Engineer: The target is a nitroreductase family deazaflavin-dependent oxidoreductase from Anaerolineae: MEDRSEIPFLYLTTTGWKSGQPHQIEIWFTALEDCFYIIAERGEKTHWVQNVRRQPAITFRVGEQMFKGTARMVEAEQEPQLHRQIQALSEAKYGWGDGLVVELKPKQKV

The starting antibody Fv, numbered sequentially along each chain, is: VH: QVQLVQSGAEVKKPGSSVKVSCKASGGTYSKYTISWVRQAPGQGLEWMGGIIMVSGTTNYAQKFQGRVTITADESTSTAYMELSSLRSEDTAVYYCARKGSERDSYDDDDDSYSVIWGQGTTVTVSS VL: QSALTQPASVSASPGQSITISCTGTSSDSRIMNYLSWYQQHPGKAPKLLIFDASTRASGVSHRFSGSKSGNTASLTISGLQAEDEADYYCSSYLSVNRAVFGTGTKVTVL

A model of the two together, with the target as the first chain:
Amino acid sequence: MEDRSEIPFLYLTTTGWKSGQPHQIEIWFTALEDCFYIIAERGEKTHWVQNVRRQPAITFRVGEQMFKGTARMVEAEQEPQLHRQIQALSEAKYGWGDGLVVELKPKQKV
Amino acid sequence: QVQLVQSGAEVKKPGSSVKVSCKASGGTYSKYTISWVRQAPGQGLEWMGGIIMVSGTTNYAQKFQGRVTITADESTSTAYMELSSLRSEDTAVYYCARKGSERDSYDDDDDSYSVIWGQGTTVTVSS
Amino acid sequence: QSALTQPASVSASPGQSITISCTGTSSDSRIMNYLSWYQQHPGKAPKLLIFDASTRASGVSHRFSGSKSGNTASLTISGLQAEDEADYYCSSYLSVNRAVFGTGTKVTVL
Repeated sequence: MEDRSEIPFLYLTTTGWKSGQPHQIEIWFTALEDCFYIIAERGEKTHWVQNVRRQPAITFRVGEQMFKGTARMVEAEQEPQLHRQIQALSEAKYGWGDGLVVELKPKQKV
Repeated sequence: QVQLVQSGAEVKKPGSSVKVSCKASGGTYSKYTISWVRQAPGQGLEWMGGIIMVSGTTNYAQKFQGRVTITADESTSTAYMELSSLRSEDTAVYYCARKGSERDSYDDDDDSYSVIWGQGTTVTVSS
Repeated sequence: QSALTQPASVSASPGQSITISCTGTSSDSRIMNYLSWYQQHPGKAPKLLIFDASTRASGVSHRFSGSKSGNTASLTISGLQAEDEADYYCSSYLSVNRAVFGTGTKVTVL
């Protein structure tokens, strides 16, 4: 089994909600079970967060594997246990975890 | 906009140590890594080591393992690189470089969307 | 440090196109996953041109393009200009805080 703690970056492609153009980002990430999680340090001000809210259908790459999937926000008030787990995973991997948590759920390998 | 300002040039004798600082200022992102990269006269870029600023977690190139120590003071946004047991072949320009926790290919106002380099610190080792 | 190998030099006349190769010599295929290209003029710090093999950094001329196939990445400079005379390095991340630089290529504009 490949140790995903050694993979440093996830590459997310969103659809620009005004422009319709693809936005690719490189970002720190964690994995839990079948999903991947990214954290926005700048929260709602972040352009890719705004894109995901408007169009949650996304593609992303981890290592050499591309996925099609969906993005959703993970809110501490609604899912406190999951939110705490993701923050702890990011804290362990990168030393930080207290930003806006976004779940990337794969639906199809590409 | 983020700037990395390094400490000034140093002249050192063989067998001594040098400690170079790299202070980040400006910008809106606070989560990043710092790499230390050196370049001897007429030579290529050589990665020495890196640090995750917020955690202090380091990695070093094998060539420098045991001689290099990289530390971070997150409260002042400053990284340090100390190279010990200096030799004449350690004469080089030493750069720090910052890479943020995220970067976006499509953003107008973005101090996290490039690797930012310090101005370099010349270290001369001579007897 | 020869995990990423580049030709020592490449030259061409103004207006021509050149391609600089960067070949991974490690059996670890991950060395090619997080490829960047840097330009360095004499006496100056390097400047990022390309990340993730093909994504142009903000403000970089469209004359620069990158691609990757297998264990070889390529930087192409079209419409060569005198200001393109510089050293060029590929670089890759092996983890979030571990990287490697290629051997470097001197570009001469004839």

Analyst: All structures and binding changes here are computed predictions, unconfirmed by measurement.

Engineer: What happens to binding with heavy S to A at position 55, heavy K to D at 99 and light N to Q at 33? Heavy K99 contacts target F9 and salt-bridges E26; the others make glancing contacts.

Analyst: Predicted binding gets weaker. Light Q33 rests against target E64, but heavy D99 puts a negative charge beside target E26, probably turning attraction into repulsion.

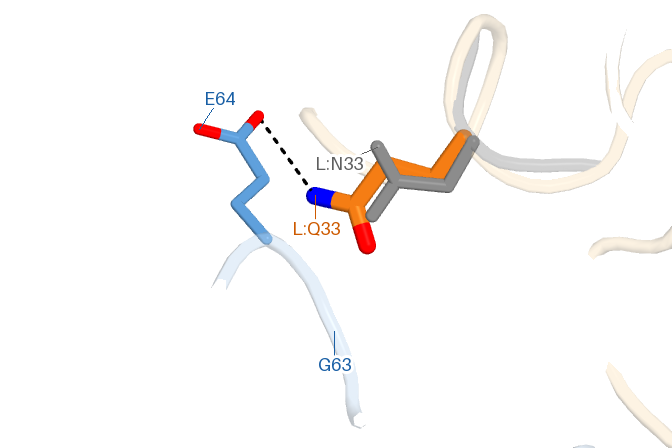
Light N to Q at 33 near target G63 and E64, with the old side chain gray, the new orange and the target blue. Only one of the repeated predictions is pictured each time, with dashes for its possible hydrogen bonds; the description keeps to bonds found in a majority of the models.

Engineer: Where does light R to Y at position 30 land relative to the start? The arginine grazes target E6.

Analyst: Above it in the predictions, making this the working design. Tyrosine lies against target R4, where an arginine would likely be repelled.

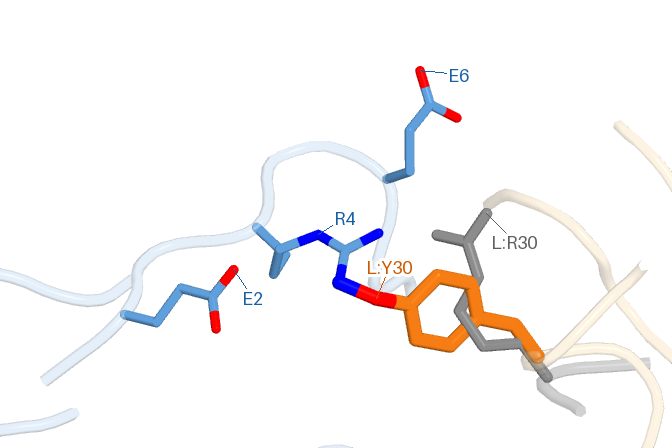
Light R to Y at 30, with target E2, R4 and E6.

Engineer: Up, down or flat for light Y to F at position 30, the ring against target R4?

Analyst: Flat, as modelled, so tyrosine stays. Phenylalanine meets target E2 and E64 instead, suggesting the hydroxyl is dispensable.

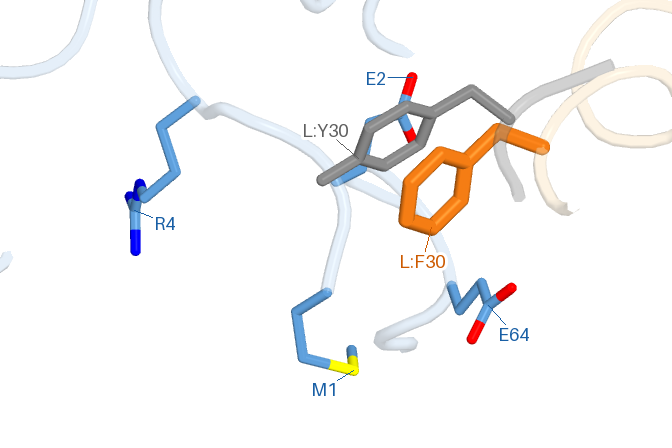
Light Y to F at 30, with target M1, E2, R4 and E64.

Engineer: Would heavy K to R at position 31, V to T at 54 and S to L at 114 mature affinity? The lysine contacts target W28, E41 and W96, the valine G95, and the serine nothing consistently.

Analyst: No, predicted affinity erodes sharply. The mutant cannot be placed reliably on the target, so contacts offer no explanation.

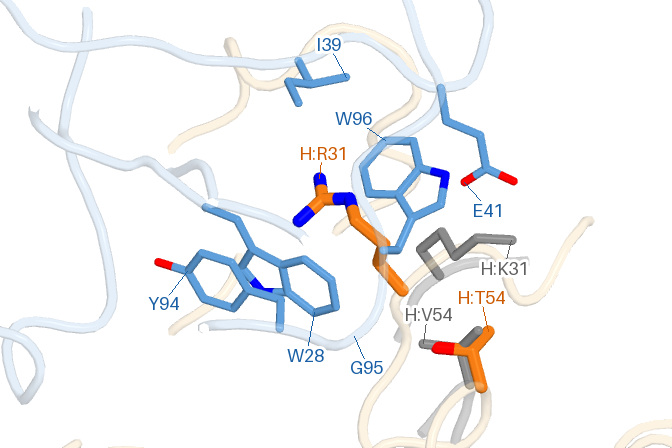
Heavy K to R at 31 and V to T at 54, overlaid on the earlier pose, with target W28, I39, E41 and Y94 to W96.

Engineer: How would heavy S to A at position 30, V to F at 54 and D to H at 107 change engagement? The serine hydrogen-bonds target E41, the valine touches G95, and the aspartate has no stable partner.

Analyst: Modelled engagement weakens. Phenylalanine adds target W96 and histidine brushes H47, but alanine keeps only the backbone bond to E41. No single cause is isolated.

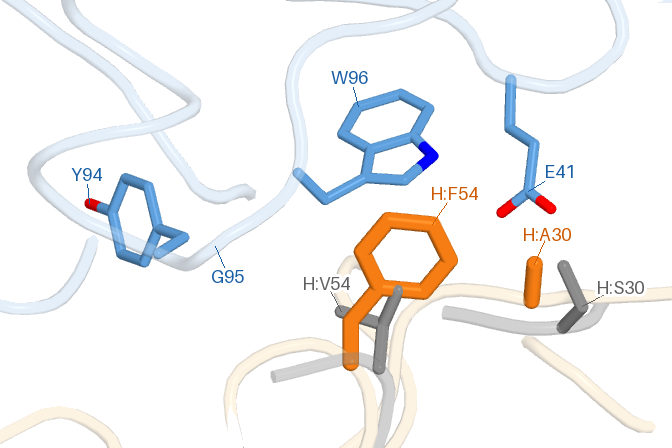
Heavy V to F at 54 and S to A at 30, with target E41 and Y94 to W96.

Engineer: Would heavy S to T at position 55, S to R at 101 and D to E at 104 tighten or loosen the grip? In order, they skim target Y94 and G95, pair backbones with W28, and contact I25.

Analyst: Loosen it greatly, by prediction. Threonine meets target G95 and glutamate only grazes I25. Arginine reaches target I39, E41 and W96, while heavy S30 and K31 lose their backbone bonds to that E41. Its bulk may displace them.

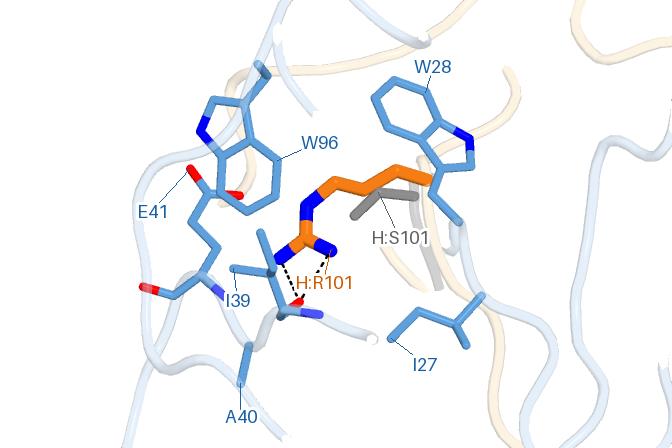
Heavy S to R at 101, with target I27, W28, I39 to E41 and W96.

Engineer: What happens with heavy R to F at position 103, heavy S to D at 105 and light Y to R at 30? The arginine salt-bridges target E26, the serine bonds to Q24's backbone, and the tyrosine contacts R4.

Analyst: Predicted binding is roughly unchanged, so the working design stays. Phenylalanine retains a backbone bond to target E26, aspartate bonds to H23, and light R30 disengages. New contacts from heavy Y106 to target H47 and N51 may offset the losses.

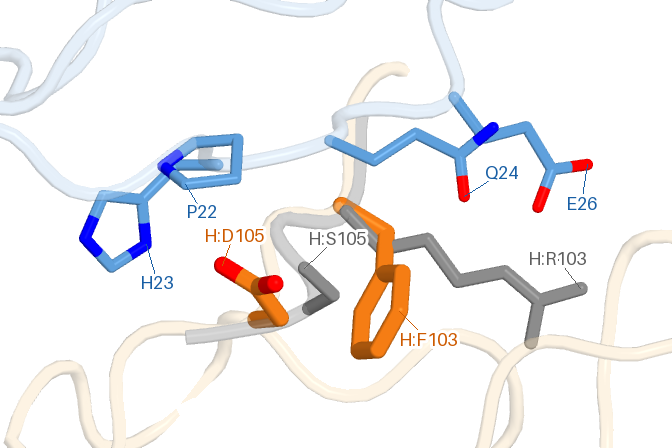
Heavy R to F at 103 and S to D at 105, with target P22 to Q24 and E26.

Engineer: Where does heavy S to T at position 101 land? The serine nestles against target W28, their backbones hydrogen-bonded.

Analyst: Below the working design, as computed. Threonine touches target F9 and W28, but that backbone bond disappears, as does the one from heavy R103 to target E26. The extra methyl probably disturbs the pairing.

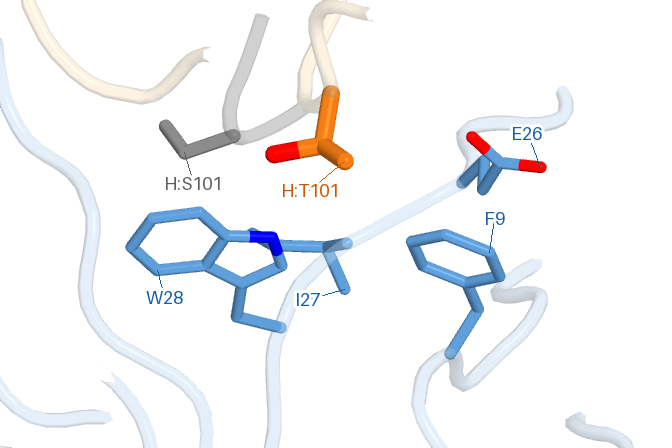
Heavy S to T at 101, with target F9 and E26 to W28.

Engineer: Up, down or flat for heavy Y to L at position 32, light N to Y at 33 and light L to H at 94? They lightly touch target W28, the E64 region and E6, respectively.

Analyst: Far down in the predictions. Light Y33 leans on target G63 and E64, but heavy L32 makes no lasting contact. Other contacts with target E41 and W28 vanish, suggesting the loops sit less well.

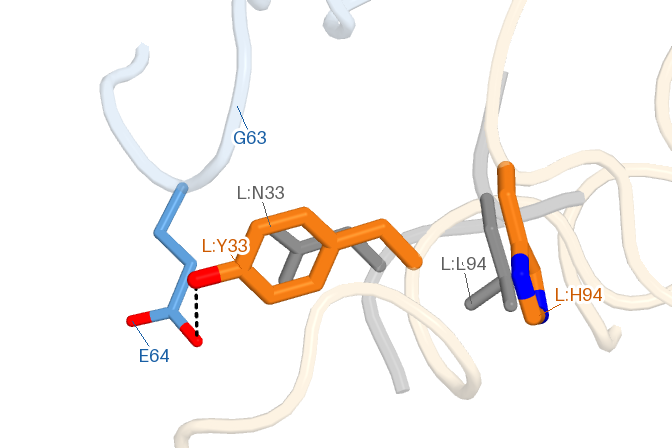
Light N to Y at 33 and L to H at 94, with target G63 and E64.

Engineer: Would heavy K to R at position 31, V to T at 54 and S to A at 101 mature affinity? The lysine lies against target W28, E41 and W96, the valine against G95, and the serine against W28.

Analyst: Yes, predicted affinity improves, and this becomes the working design. Arginine salt-bridges target E41 and bonds to I39's backbone. Threonine bonds to target Y94's backbone and adds W96, while alanine preserves the W28 pairing. The first two swaps fared badly alongside heavy L114, so either that leucine hurts or they need the small alanine.

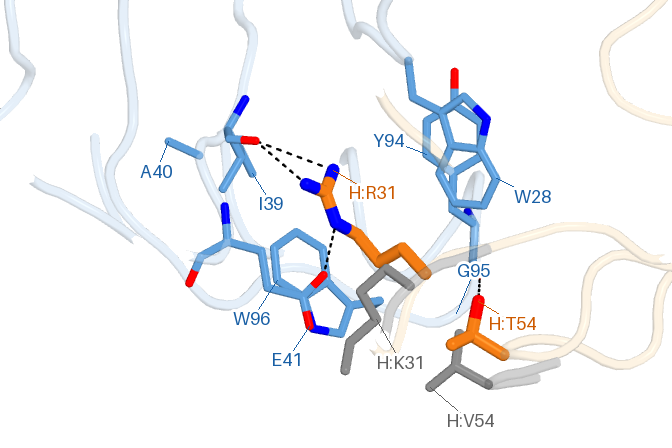
Heavy K to R at 31 and V to T at 54, with target W28, I39 to E41 and Y94 to W96.

Engineer: How would heavy S to T at position 30, Y to E at 32 and D to G at 104 change engagement? The serine bonds to target E41 and W96, the tyrosine grazes W28, and the aspartate contacts I25.

Analyst: Modelled engagement weakens greatly. Glutamate still grazes target W28, but threonine loses the backbone bond to E41, and heavy Y29 leaves target E41 and R42. Glycine scarcely reaches target I25 and may make its loop too flexible.

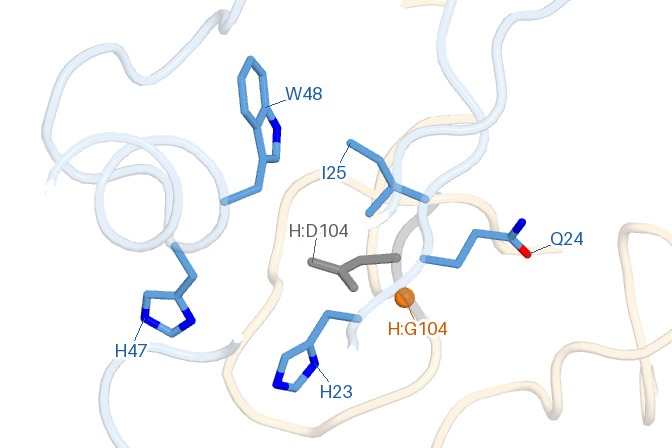
Heavy D to G at 104, with target H23 to I25, H47 and W48.

Engineer: Would heavy S to Y at position 30, heavy D to R at 110 and light S to Y at 29 tighten or loosen the grip? Respectively, they bond to target E41 and W96, salt-bridge R42, and skim E64.

Analyst: Neither is expected, so the swaps are dropped. Heavy Y30 keeps the backbone bond to target E41, and light Y29 stays peripheral. Heavy R110 loses the salt bridge, which may therefore matter little.

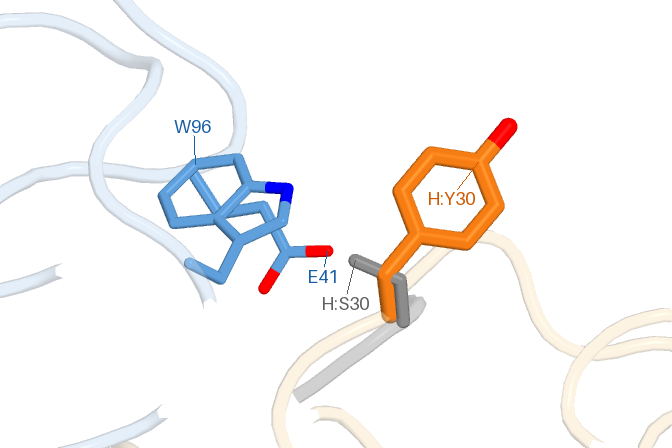
Heavy S to Y at 30, with target E41 and W96.

Engineer: What happens with heavy S to R at position 30, R to Y at 103 and S to P at 105? The first bonds to target E41 and W96, the second to E26, the third to Q24.

Analyst: Predicted binding improves, and the mutant becomes the working design. Arginine and tyrosine keep only their backbone bonds to target E41 and E26, and proline just brushes Q24. The contacts don't explain the gain, though proline might stiffen the loop.

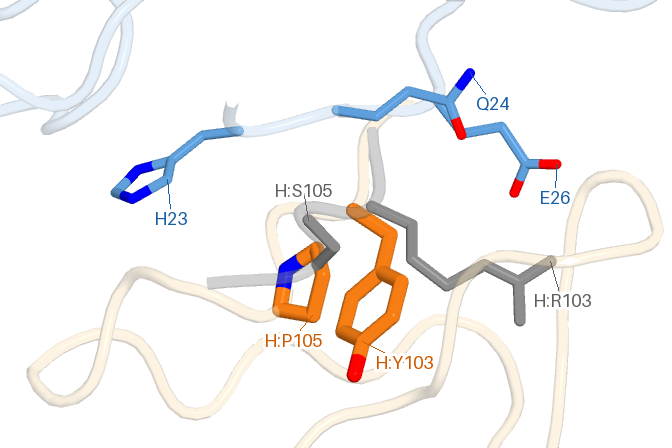
Heavy R to Y at 103 and S to P at 105, with target H23, Q24 and E26.

Engineer: Where do we land with heavy R to S at position 30, T to V at 54 and Y to D at 106? The first two bond to target E41 and Y94; the tyrosine rests on H23.

Analyst: Far below the working design, by prediction. Aspartate gains a bond to target H23, but serine lets go of E41, and valine, lacking a hydroxyl, loses Y94 along with W96. Those losses plausibly dominate.

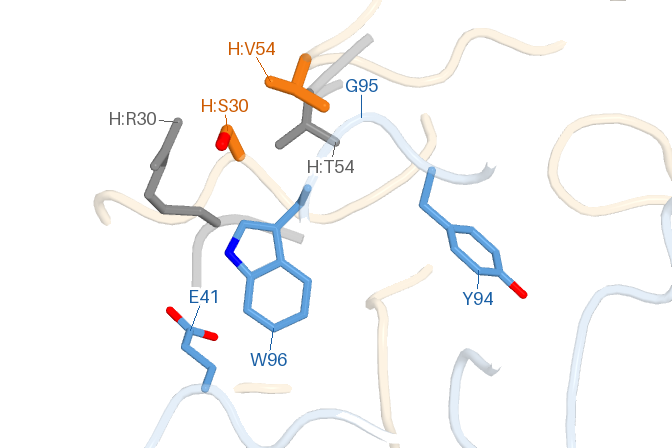
Heavy T to V at 54 and R to S at 30, with target E41 and Y94 to W96.

Engineer: Up, down or flat for heavy Y to G at position 29, light D to Q at 52 and light V to F at 96? The tyrosine contacts target E41 and R42, the aspartate Y11, Q24 and R61, and the valine W28 and Y94.

Analyst: Down, as computed. Phenylalanine trades target W28 for E6 and P8, glycine loses the ring's contacts, and glutamine gives up a salt bridge to target R61. Any of these could contribute.

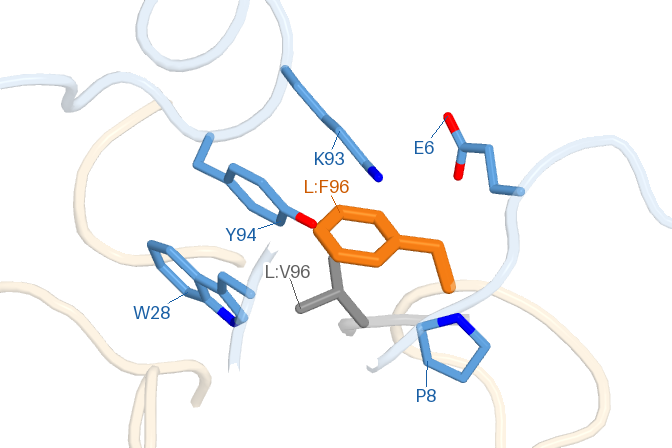
Light V to F at 96, with target E6, P8, W28, K93 and Y94.

Engineer: Which design is best overall?

Analyst: The one carrying light Y30 and heavy R30, R31, T54, A101, Y103 and P105, predicted to bind far better than the start: VH: QVQLVQSGAEVKKPGSSVKVSCKASGGTYRRYTISWVRQAPGQGLEWMGGIIMTSGTTNYAQKFQGRVTITADESTSTAYMELSSLRSEDTAVYYCARKGAEYDPYDDDDDSYSVIWGQGTTVTVSS VL: QSALTQPASVSASPGQSITISCTGTSSDSYIMNYLSWYQQHPGKAPKLLIFDASTRASGVSHRFSGSKSGNTASLTISGLQAEDEADYYCSSYLSVNRAVFGTGTKVTVL

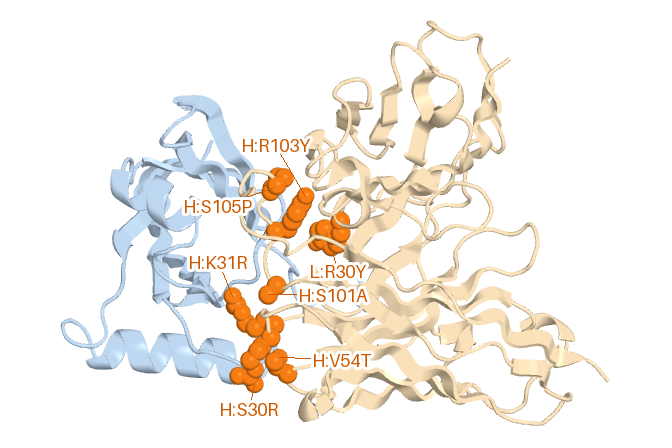
The final complex, target pale blue and binder pale orange, with changed side chains as orange spheres.

Engineer: What does this target want from a binder?

Analyst: The predictions favor backbone pairing from heavy 101 and 103 to target W28 and E26, with a small side chain at 101, room for an aromatic at 103 and possibly proline at 105. Around target E41 and Y94 to W96, they favor heavy Y29's ring, R31's positive charge and T54's hydroxyl. An aromatic suits light 30.

They disfavor branching or bulk at heavy 101, glycine at heavy 104, and breaking the salt bridges from heavy K99 to target E26 or light D52 to target R61. Only light 30 and heavy 101 were swapped alone, so the other preferences are inferred from combinations.